# Antibody replacements at a basic, tyrosine-bearing face of Rhs

This site on Type IV secretion protein Rhs from Bacteroidales posed a mixed chemical problem: four arginines and a lysine lay among two loop tyrosines and many small polar residues. An antibody Fv had to accommodate positive charge, aromatic rings and hydrogen-bonding groups together. All structures and outcomes here were computed, and none was tested experimentally.

Target: MKRLLVAAILAMLSASLSQAQTITDSGYRTVGYISSDGTIQDSGYATIGHIRSDGTIQDRNYKTIGRLKSNGTVQDSGYRTAGHIRKDGTVLDSSYRTIGHVKEDGSVLDSSYRTIGHAKGIPLQWAALYFFFKL

Starting Fv: VH: QVQLQQSGPRLVRPSQTLSLTCAISGDSINSDFILWSWIRQSPSRGLEWLGRTFYKNRWNNDYAVSVKSRITVNPDTSRNQFTLQLNSVTPEDTALYYCARHIDTDEENAFDYWGQGTLVTVSS VL: QSALTQPASVSGSPGQSITISCTGTSSKVLLGEDVSWYQQHPDKAPKVLLYDVSKRPSGVSSRFSGSKSGNTASLTISGLQAEDQADYHCSSLDSGGFWVFGGGTKLTVL

Here is the predicted structure of the unmutated complex.
Amino acid sequence: MKRLLVAAILAMLSASLSQAQTITDSGYRTVGYISSDGTIQDSGYATIGHIRSDGTIQDRNYKTIGRLKSNGTVQDSGYRTAGHIRKDGTVLDSSYRTIGHVKEDGSVLDSSYRTIGHAKGIPLQWAALYFFFKL
Amino acid sequence: QVQLQQSGPRLVRPSQTLSLTCAISGDSINSDFILWSWIRQSPSRGLEWLGRTFYKNRWNNDYAVSVKSRITVNPDTSRNQFTLQLNSVTPEDTALYYCARHIDTDEENAFDYWGQGTLVTVSS
Amino acid sequence: QSALTQPASVSGSPGQSITISCTGTSSKVLLGEDVSWYQQHPDKAPKVLLYDVSKRPSGVSSRFSGSKSGNTASLTISGLQAEDQADYHCSSLDSGGFWVFGGGTKLTVL
């Protein structure tokens, strides 16, 4: 295979791969990935869901299962409140009780400030959706 | 422009069914991000949300706990209207009844259009 | 008992500013960002003035403004006019995501 052809194939393969950030448990073991386009994968790279740029949350088949509104409200697919994500990374249930935190350094904490995972390089709201909402 | 036109009887006997209709013009009953509600108003309770119907993959309903056992809200896509049925009424159900459009988009969450209101009296 | 507490009445003179409060009635009904305000003239249906605490729909005068601090939202009407005499209702979502309303405030313009 000619060097130019091999380089072109490798460049196209690299361009076709989505950039994914790693999600880990508290011990830094990989539990999943979230790509810059909002695709969510398990640790085996199987797609399990999507977060769209408009805040729409979809399952692996692109069926809408919820949404994140610009005011931080998390809704299920029936316009019912599932919880809230504050700008400071505080995560609340539908009764406004704190259920966890997402820090700017990517640390994900439960309501007792115990580390439960890491999501470095992932938007705070997407990390909160991954760790705290089962939509 | 969206308009909601209400119709139905203004007098209902106790234990009977209160039935009201809301006809929609200027919008479609199955529009995305739109939910269709019934809200009533009385001096003792003020404005009280009763329930809604909306289309998302299928027709869905949600009802207030206070009336959930007695209420039905039904869409009628062929007539572009929706109905309220409230069973087993008592004088406590005497109120001014409104239908309203609820818009719930990324940027807006409010009742932006209301029907004209129907004062329903429940008495023998 | 309304889920949201409003004063029963307020009054003001033309040209003044007035504020109407709306407070969650317990730790169970906390105000989030989905607060809306409705104006209701006698024998008329309510009309939306504000949503998402402070946003105005097209066609609503900038004399109407909203804010929220803690568990209390406020509607402020500046440059009070005779036509502002009406009932004012706040609304927000309960923990289930369903609408609840305040008891309403009667504004009298003197």
């Amino acid at each position: 295979m000619k060097r130019l052809l091999v380089a072109a194939i490798l460049a196209m393969l690299s361009a076709s791969l989505s950039q994914a950030q790693t999600i880990t448990d508290s011990g830094y073991r990989t539990v999943g990935y979230i790509s810059s386009d909002g695709t969510i994968q398990d640790s085996g790279y199987a797609t399990i869901g999507h977060i769209r740029s408009d805040g729409t949350i979809q399952d692996r088949n692109y069926k809408t299962i919820g949404r994140l509104k610009s005011n931080g409200t998390v809704q299920d697919s029936g316009y019912r409140t599932a919880g809230h994500i504050r700008k400071d990374g505080t995560v609340l249930d539908s009764s406004y009780r704190t259920i966890g935190h997402v820090k700017e350094d990517g640390s994900v904490l439960d309501s007792s400030y115990r580390t439960i995972g890491h999501a470095k390089g992932i938007p705070l709201q997407w990390a909160a959706l991954y760790f705290f909402f089962k939509l | 422009q969206v308009q909601l036109q209400q119709s139905g009887p203004r007098l209902v006997r106790p234990s009977q069914t209160l039935s009201l209709t809301c006809a929609i013009s200027g919008d479609s009953i199955n529009s995305d991000f739109i939910l269709w509600s019934w809200i009533r108003q009385s001096p003792s309770r003020g404005l009280e949300w009763l329930g809604r119907t909306f289309y998302k993959n299928r027709w869905n309903n949600d009802y207030a706990v206070s009336v959930k056992s007695r209420i039905t809200v039904n869409p009628d896509t062929s007539r572009n209207q929706f109905t309220l049925q409230l069973n087993s009424v008592t004088p406590e159900d005497t109120a001014l009844y409104y239908c309203a459009r609820h818009i719930d988009t990324d940027e807006e969450n409010a009742f932006d259009y209301w029907g004209q209101g129907t004062l329903v009296t429940v008495s023998s | 008992q309304s889920a949201l507490t409003q004063p029963a009445s307020v009054s003001g003179s033309p040209g003044q500013s007035i504020t109407i409060s709306c407070t969650g009635t317990s730790s169970k009904v906390l105000l989030g960002e989905d607060v809306s305000w409705y104006q209701q003239h006698p024998d008329k249906a309510p009309k939306v003035l504000l949503y998402d605490v402070s946003k105005r729909p097209s066609g609503v005068s900038s004399r109407f403004s909203g804010s929220k601090s803690g568990n209390t939202a406020s509607l402020t009407i500046s440059g009070l006019q005779a036509e502002d005499q009406a009932d004012y209702h706040c609304s927000s979502l309960d923990s289930g995501g369903f609408w609840v309303f305040g008891g309403g405030t009667k504004l009298t313009v003197l």

Numbering is sequential along each chain. Each variant was built from, and compared with, the incumbent, the best design so far.

## Light-chain S95->Y

In CDR-L3, S95 touched target S95 and made a backbone hydrogen bond to target S94. In predicted binding, tyrosine left the variant about level with the incumbent, which stayed. The ring still touched target S95, but the hydrogen bond disappeared.

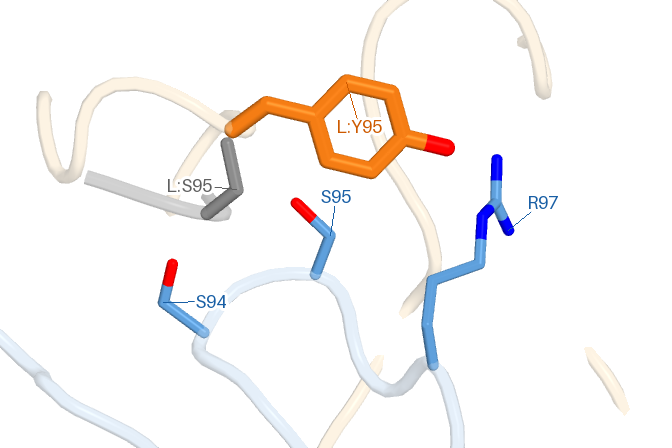
Light-chain S95->Y beside target S94, S95 and R97, with the old side chain gray, the new orange and the target blue. Throughout, dashed lines are the polar contacts of just the one model drawn; some don't hold up in repeat predictions, and the text doesn't count them.

## Heavy-chain L35->G and light-chain G96->N/G97->T

L35 in CDR-H1 rested against target Y79, while the CDR-L3 glycines grazed target Y79, R80 and T81. These replacements severely compromised predicted affinity. No reliable pose emerged. Removing leucine may have uncovered Y79, though its effect was not isolated.

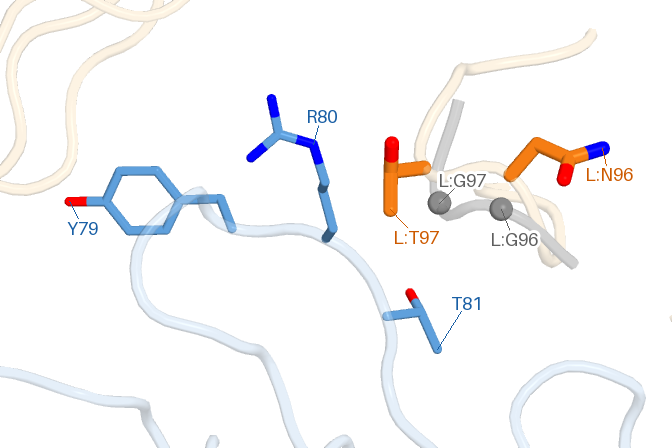
Light-chain G96->N/G97->T near target Y79, R80 and T81.

## Heavy-chain K56->D/D104->H and light-chain G97->N

K56 in CDR-H2 and D104 in CDR-H3 both contacted target Y79, which G97 brushed. D104 also formed salt bridges with target R67 and K69 and hydrogen-bonded to Q75. With these replacements, expected affinity was far lower. The complex could not be placed confidently; losing a carboxylate shared by two cations was a plausible cause.

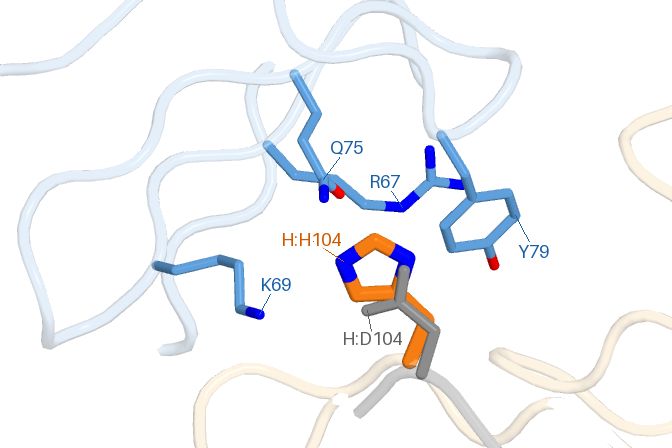
Heavy-chain D104->H with target R67, K69, Q75 and Y79.

## Heavy-chain T105->N/E108->P and light-chain G97->A

Both CDR-H3 residues lightly touched target K69, and G97 skimmed target Y79 and T81. The variant was predicted to be far inferior to the incumbent. It had no dependable pose, and such faint contacts did not explain the loss, although proline might have distorted CDR-H3.

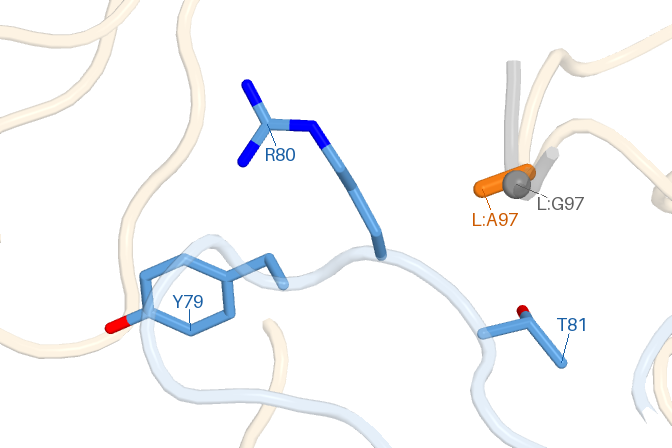
Light-chain G97->A near target Y79, R80 and T81.

## Heavy-chain N109->E and light-chain D34->I/L93->Y

N109 in CDR-H3 grazed target K69, D34 in CDR-L1 hydrogen-bonded to target N71 and T73, and L93 in CDR-L3 brushed target T81. The replacements boosted predicted affinity, and this variant became the incumbent.

E109 formed a salt bridge with target K69, I34 met target H84, and Y93 made only glancing contacts. Light-chain E33 settled against target H84, L92 and Y96, while light-chain S95 lost its backbone hydrogen bond. Charge pairing and broader packing probably helped, but no single replacement could be credited.

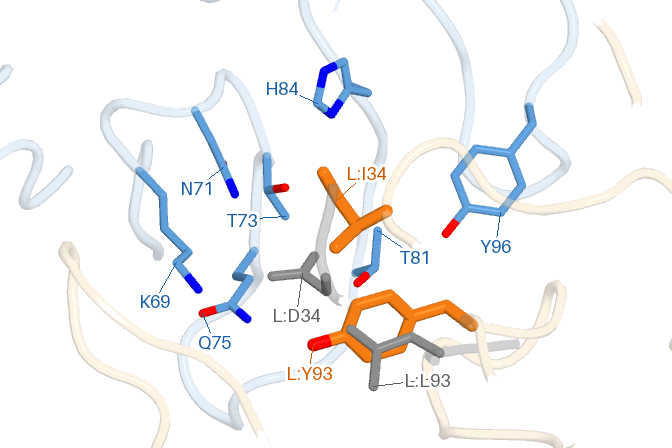
Light-chain D34->I/L93->Y among target N71, T73, T81, H84 and Y96.

## Heavy-chain R52->Y and light-chain G32->A/Y93->F

R52 in CDR-H2 hydrogen-bonded to the target G78 backbone; G32 in CDR-L1 and Y93 both skimmed target Y96. Once these replacements were present, modelled affinity fell sharply. The pose shifted, Y52 found no steady partner, and heavy-chain L35 left target Y79. New contacts from A32 and F93 to target Y96 apparently could not compensate.

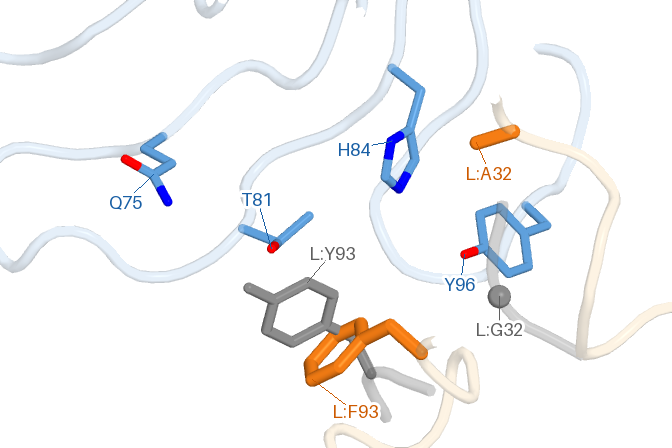
Light-chain G32->A/Y93->F with target Q75, T81, H84 and Y96.

## Heavy-chain F33->H/L35->P and light-chain E33->R

In CDR-H1, F33 lay against target R67 and made a backbone hydrogen bond to target Y79, which L35 also touched. Light-chain E33 paired with target R86. Predicted binding was far poorer than the incumbent's. No convincing pose formed; arginine may have repelled R86, and proline may have strained CDR-H1.

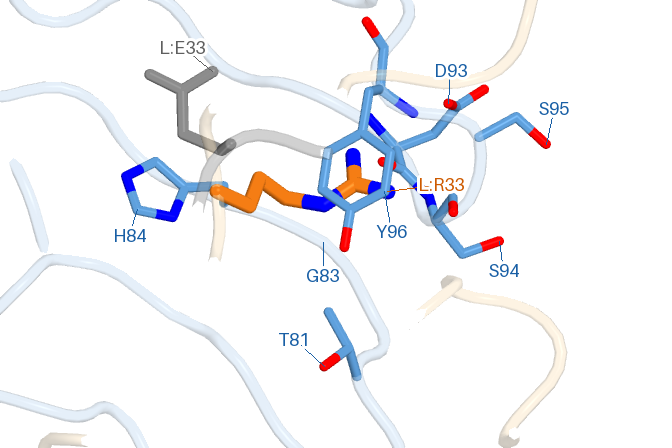
Light-chain E33->R, laid onto the earlier design's pose, near target T81, H84 and Y96.

## Light-chain I34->E/S95->R/G97->N

I34 contacted target H84, S95 met target S95, and G97 grazed target Y79 through T81. The replacements left predicted affinity roughly unchanged and were not kept. E34 hydrogen-bonded to target T81 and Y96, and R95 to target S94, while N97 had no lasting contact. The cost of desolvating charged groups may have offset the new bonds.

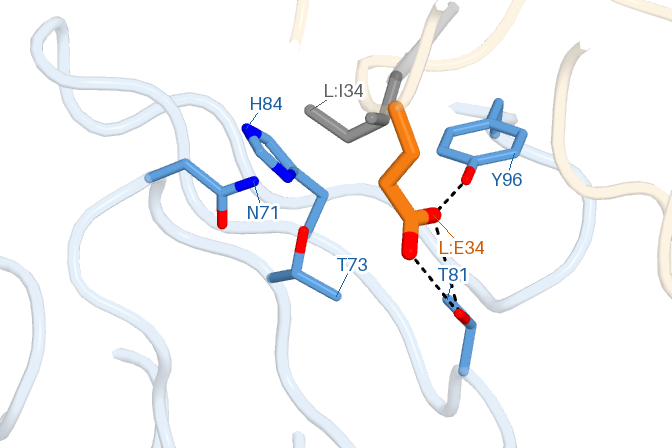
Light-chain I34->E among target N71, T73, T81, H84 and Y96.

## Heavy-chain F54->Q and light-chain L30->Q/E33->V

F54 in CDR-H2 covered target G78 and Y79. In CDR-L1, L30 brushed target S95 through R97, and E33 paired with target R86. With these replacements, expected affinity dropped steeply. No trustworthy pose remained, perhaps because aromatic packing and a salt bridge were removed together.

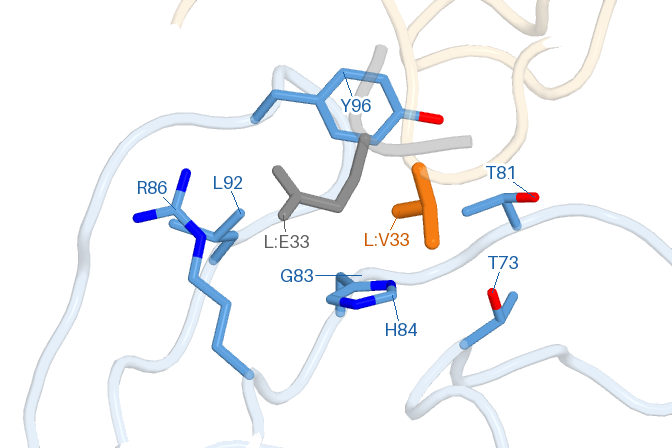
Light-chain E33->V, laid onto the earlier design's pose, near target H84, R86, L92 and Y96.

## Light-chain G97->N

G97 only skimmed target Y79, R80 and T81. Asparagine made the variant superior in predicted binding, and it became the incumbent.

N97 itself held no steady target contact. However, light-chain L30 now leaned on target Y96, and light-chain Y93 gained hydrogen bonds to target T81 and Y96. Packing by heavy-chain F33 against target R67 and between the two S95 residues was lost. The benefit was probably indirect, through the shape of CDR-L3. The earlier I34->E/S95->R pair had apparently masked it.

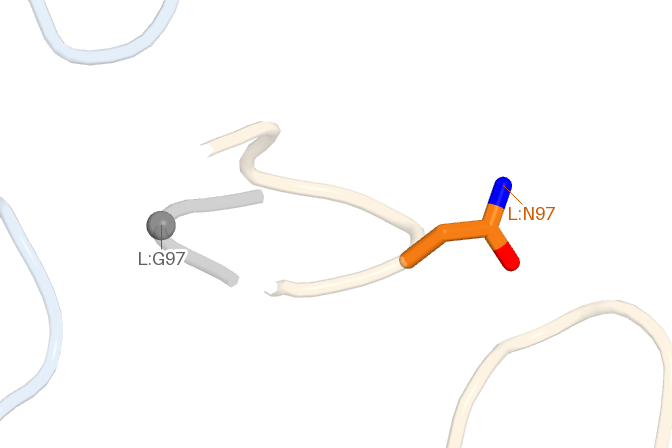
Light-chain G97->N, with the old binder laid onto the new pose and no target residue close enough to draw.

## Heavy-chain H102->K and light-chain D94->H/S95->R

Neither H102 in CDR-H3 nor D94 in CDR-L3 steadily touched the target, and S95 now only grazed target S94 and S95. The replacements raised predicted affinity, and all were carried forward. R95 hydrogen-bonded to target S94, K102 and H94 found no steady partners, and light-chain Y93 lost its bond to target T81. Arginine's reach may have helped, but indirect effects of the other replacements remained possible.

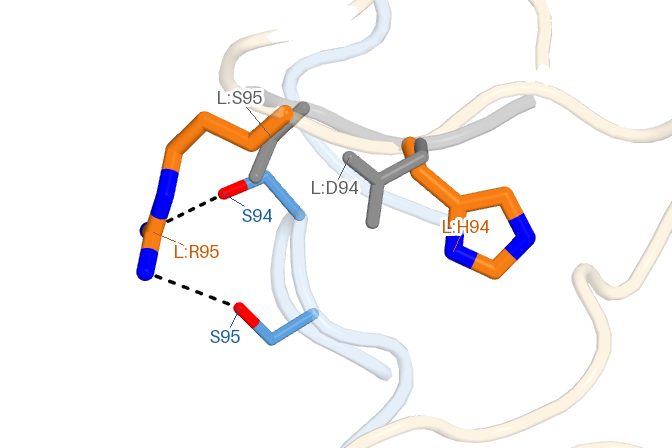
Light-chain D94->H/S95->R beside target S94 and S95.

## Light-chain G32->L/I34->D/Y93->L

G32 brushed target Y96, and I34 contacted target N71 and H84. Y93 lay against target R80 and T81, with a backbone hydrogen bond to target Y96. After these replacements, computed affinity was much lower. L32 lacked steady contact, while D34 and L93, both starting residues, scarcely reached the target. Heavy-chain K56 also released target S77 and Y79. Lost packing across both chains was a likely cause.

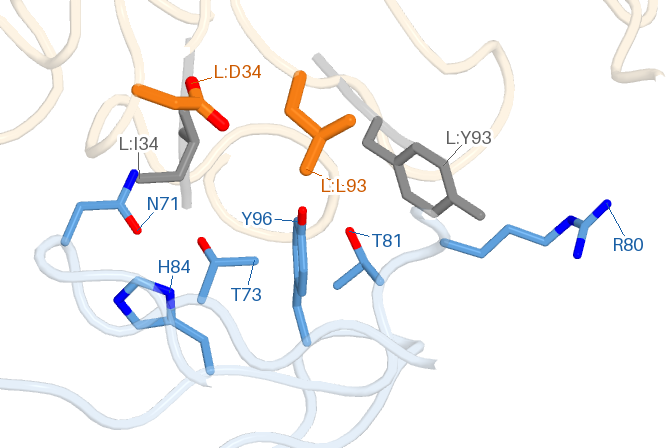
Light-chain I34->D/Y93->L among target N71, R80, T81, H84 and Y96.

## Heavy-chain N30->T

N30 in CDR-H1 had no persistent target contact. Threonine put predicted binding about on par with the incumbent, which was retained. T30 was likewise unengaged, presumably explaining the indifference.

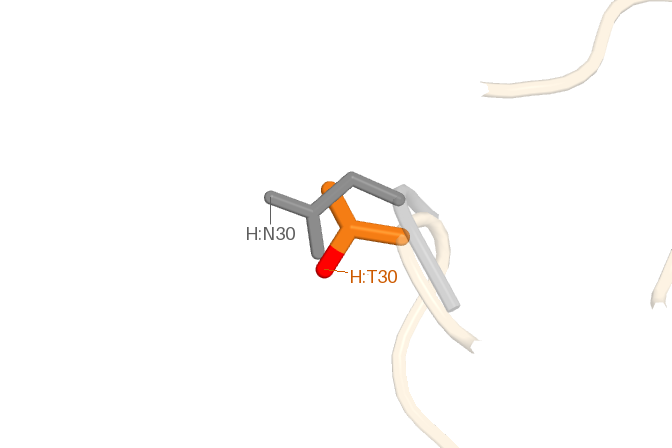
Heavy-chain N30->T, with no target residue near enough to draw.

## Heavy-chain F54->M and light-chain Y93->I/R95->M

F54 covered target G78 and Y79, Y93 engaged target R80, T81 and Y96, and R95 bonded to target S94. The replacements greatly weakened predicted affinity. M54 kept the same partners, but I93 made only faint contact, and M95 traded the hydrogen bond for contact with target S95. Heavy-chain F33 and K56 also lost hydrogen bonds to the target's Y79 loop, suggesting widespread loosening.

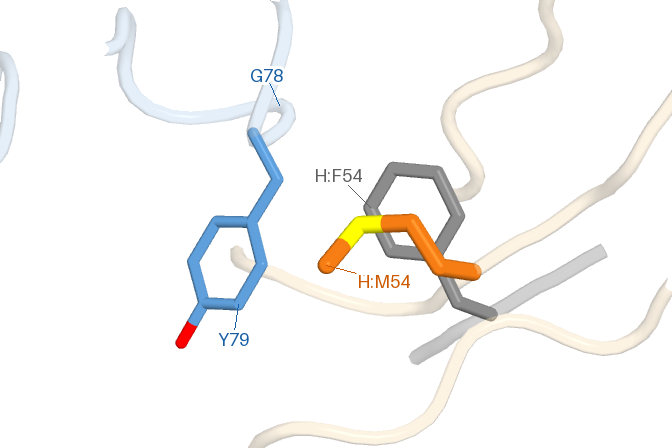
Heavy-chain F54->M against target G78 and Y79.

## The final design and what the target favored

The best design combined heavy-chain H102->K/N109->E with light-chain D34->I/L93->Y/D94->H/S95->R/G97->N. It was predicted to bind far better than the start, with a confidently modelled interface.

Final Fv: VH: QVQLQQSGPRLVRPSQTLSLTCAISGDSINSDFILWSWIRQSPSRGLEWLGRTFYKNRWNNDYAVSVKSRITVNPDTSRNQFTLQLNSVTPEDTALYYCARKIDTDEEEAFDYWGQGTLVTVSS VL: QSALTQPASVSGSPGQSITISCTGTSSKVLLGEIVSWYQQHPDKAPKVLLYDVSKRPSGVSSRFSGSKSGNTASLTISGLQAEDQADYHCSSYHRGNFWVFGGGTKLTVL

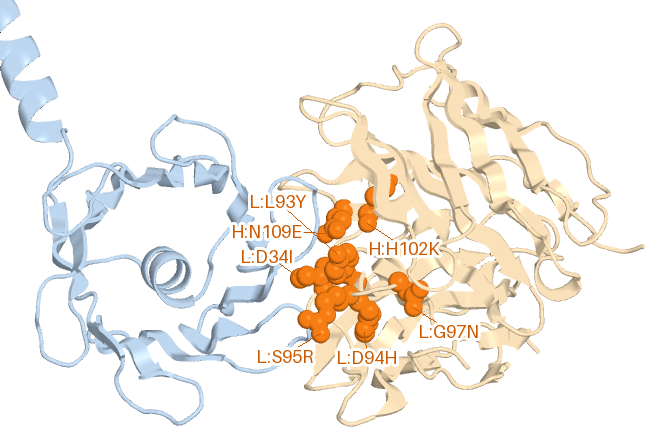
The final complex, with the target pale blue, the binder pale orange and side chains differing from the start as orange spheres.

The predictions favored carboxylates facing the target's cations: heavy-chain D104 at R67 and K69, heavy-chain E109 at K69, heavy-chain D62 at R80, and light-chain E33 at R86. Around target Y79, they favored the aromatic and aliphatic surfaces of heavy-chain F33, L35 and F54, with heavy-chain R52 and K56 donating hydrogen bonds to the adjacent target backbone.

The preferred light chain had hydrophobic L30 and I34 against target Y96 and H84, aromatic Y93 against target R80 and T81, and a long donor, R95, reaching target S94. Light-chain N97 was the only replacement to improve the prediction alone, despite lacking steady contact.

The predictions disfavored combinations that removed the acids at heavy-chain 104 or light-chain 33, disturbed the enclosure of target Y79, put proline into heavy-chain loops, or made light-chain Y93 aliphatic. Every large loss involved several replacements, so these cautions apply more firmly to the combinations than to any one residue.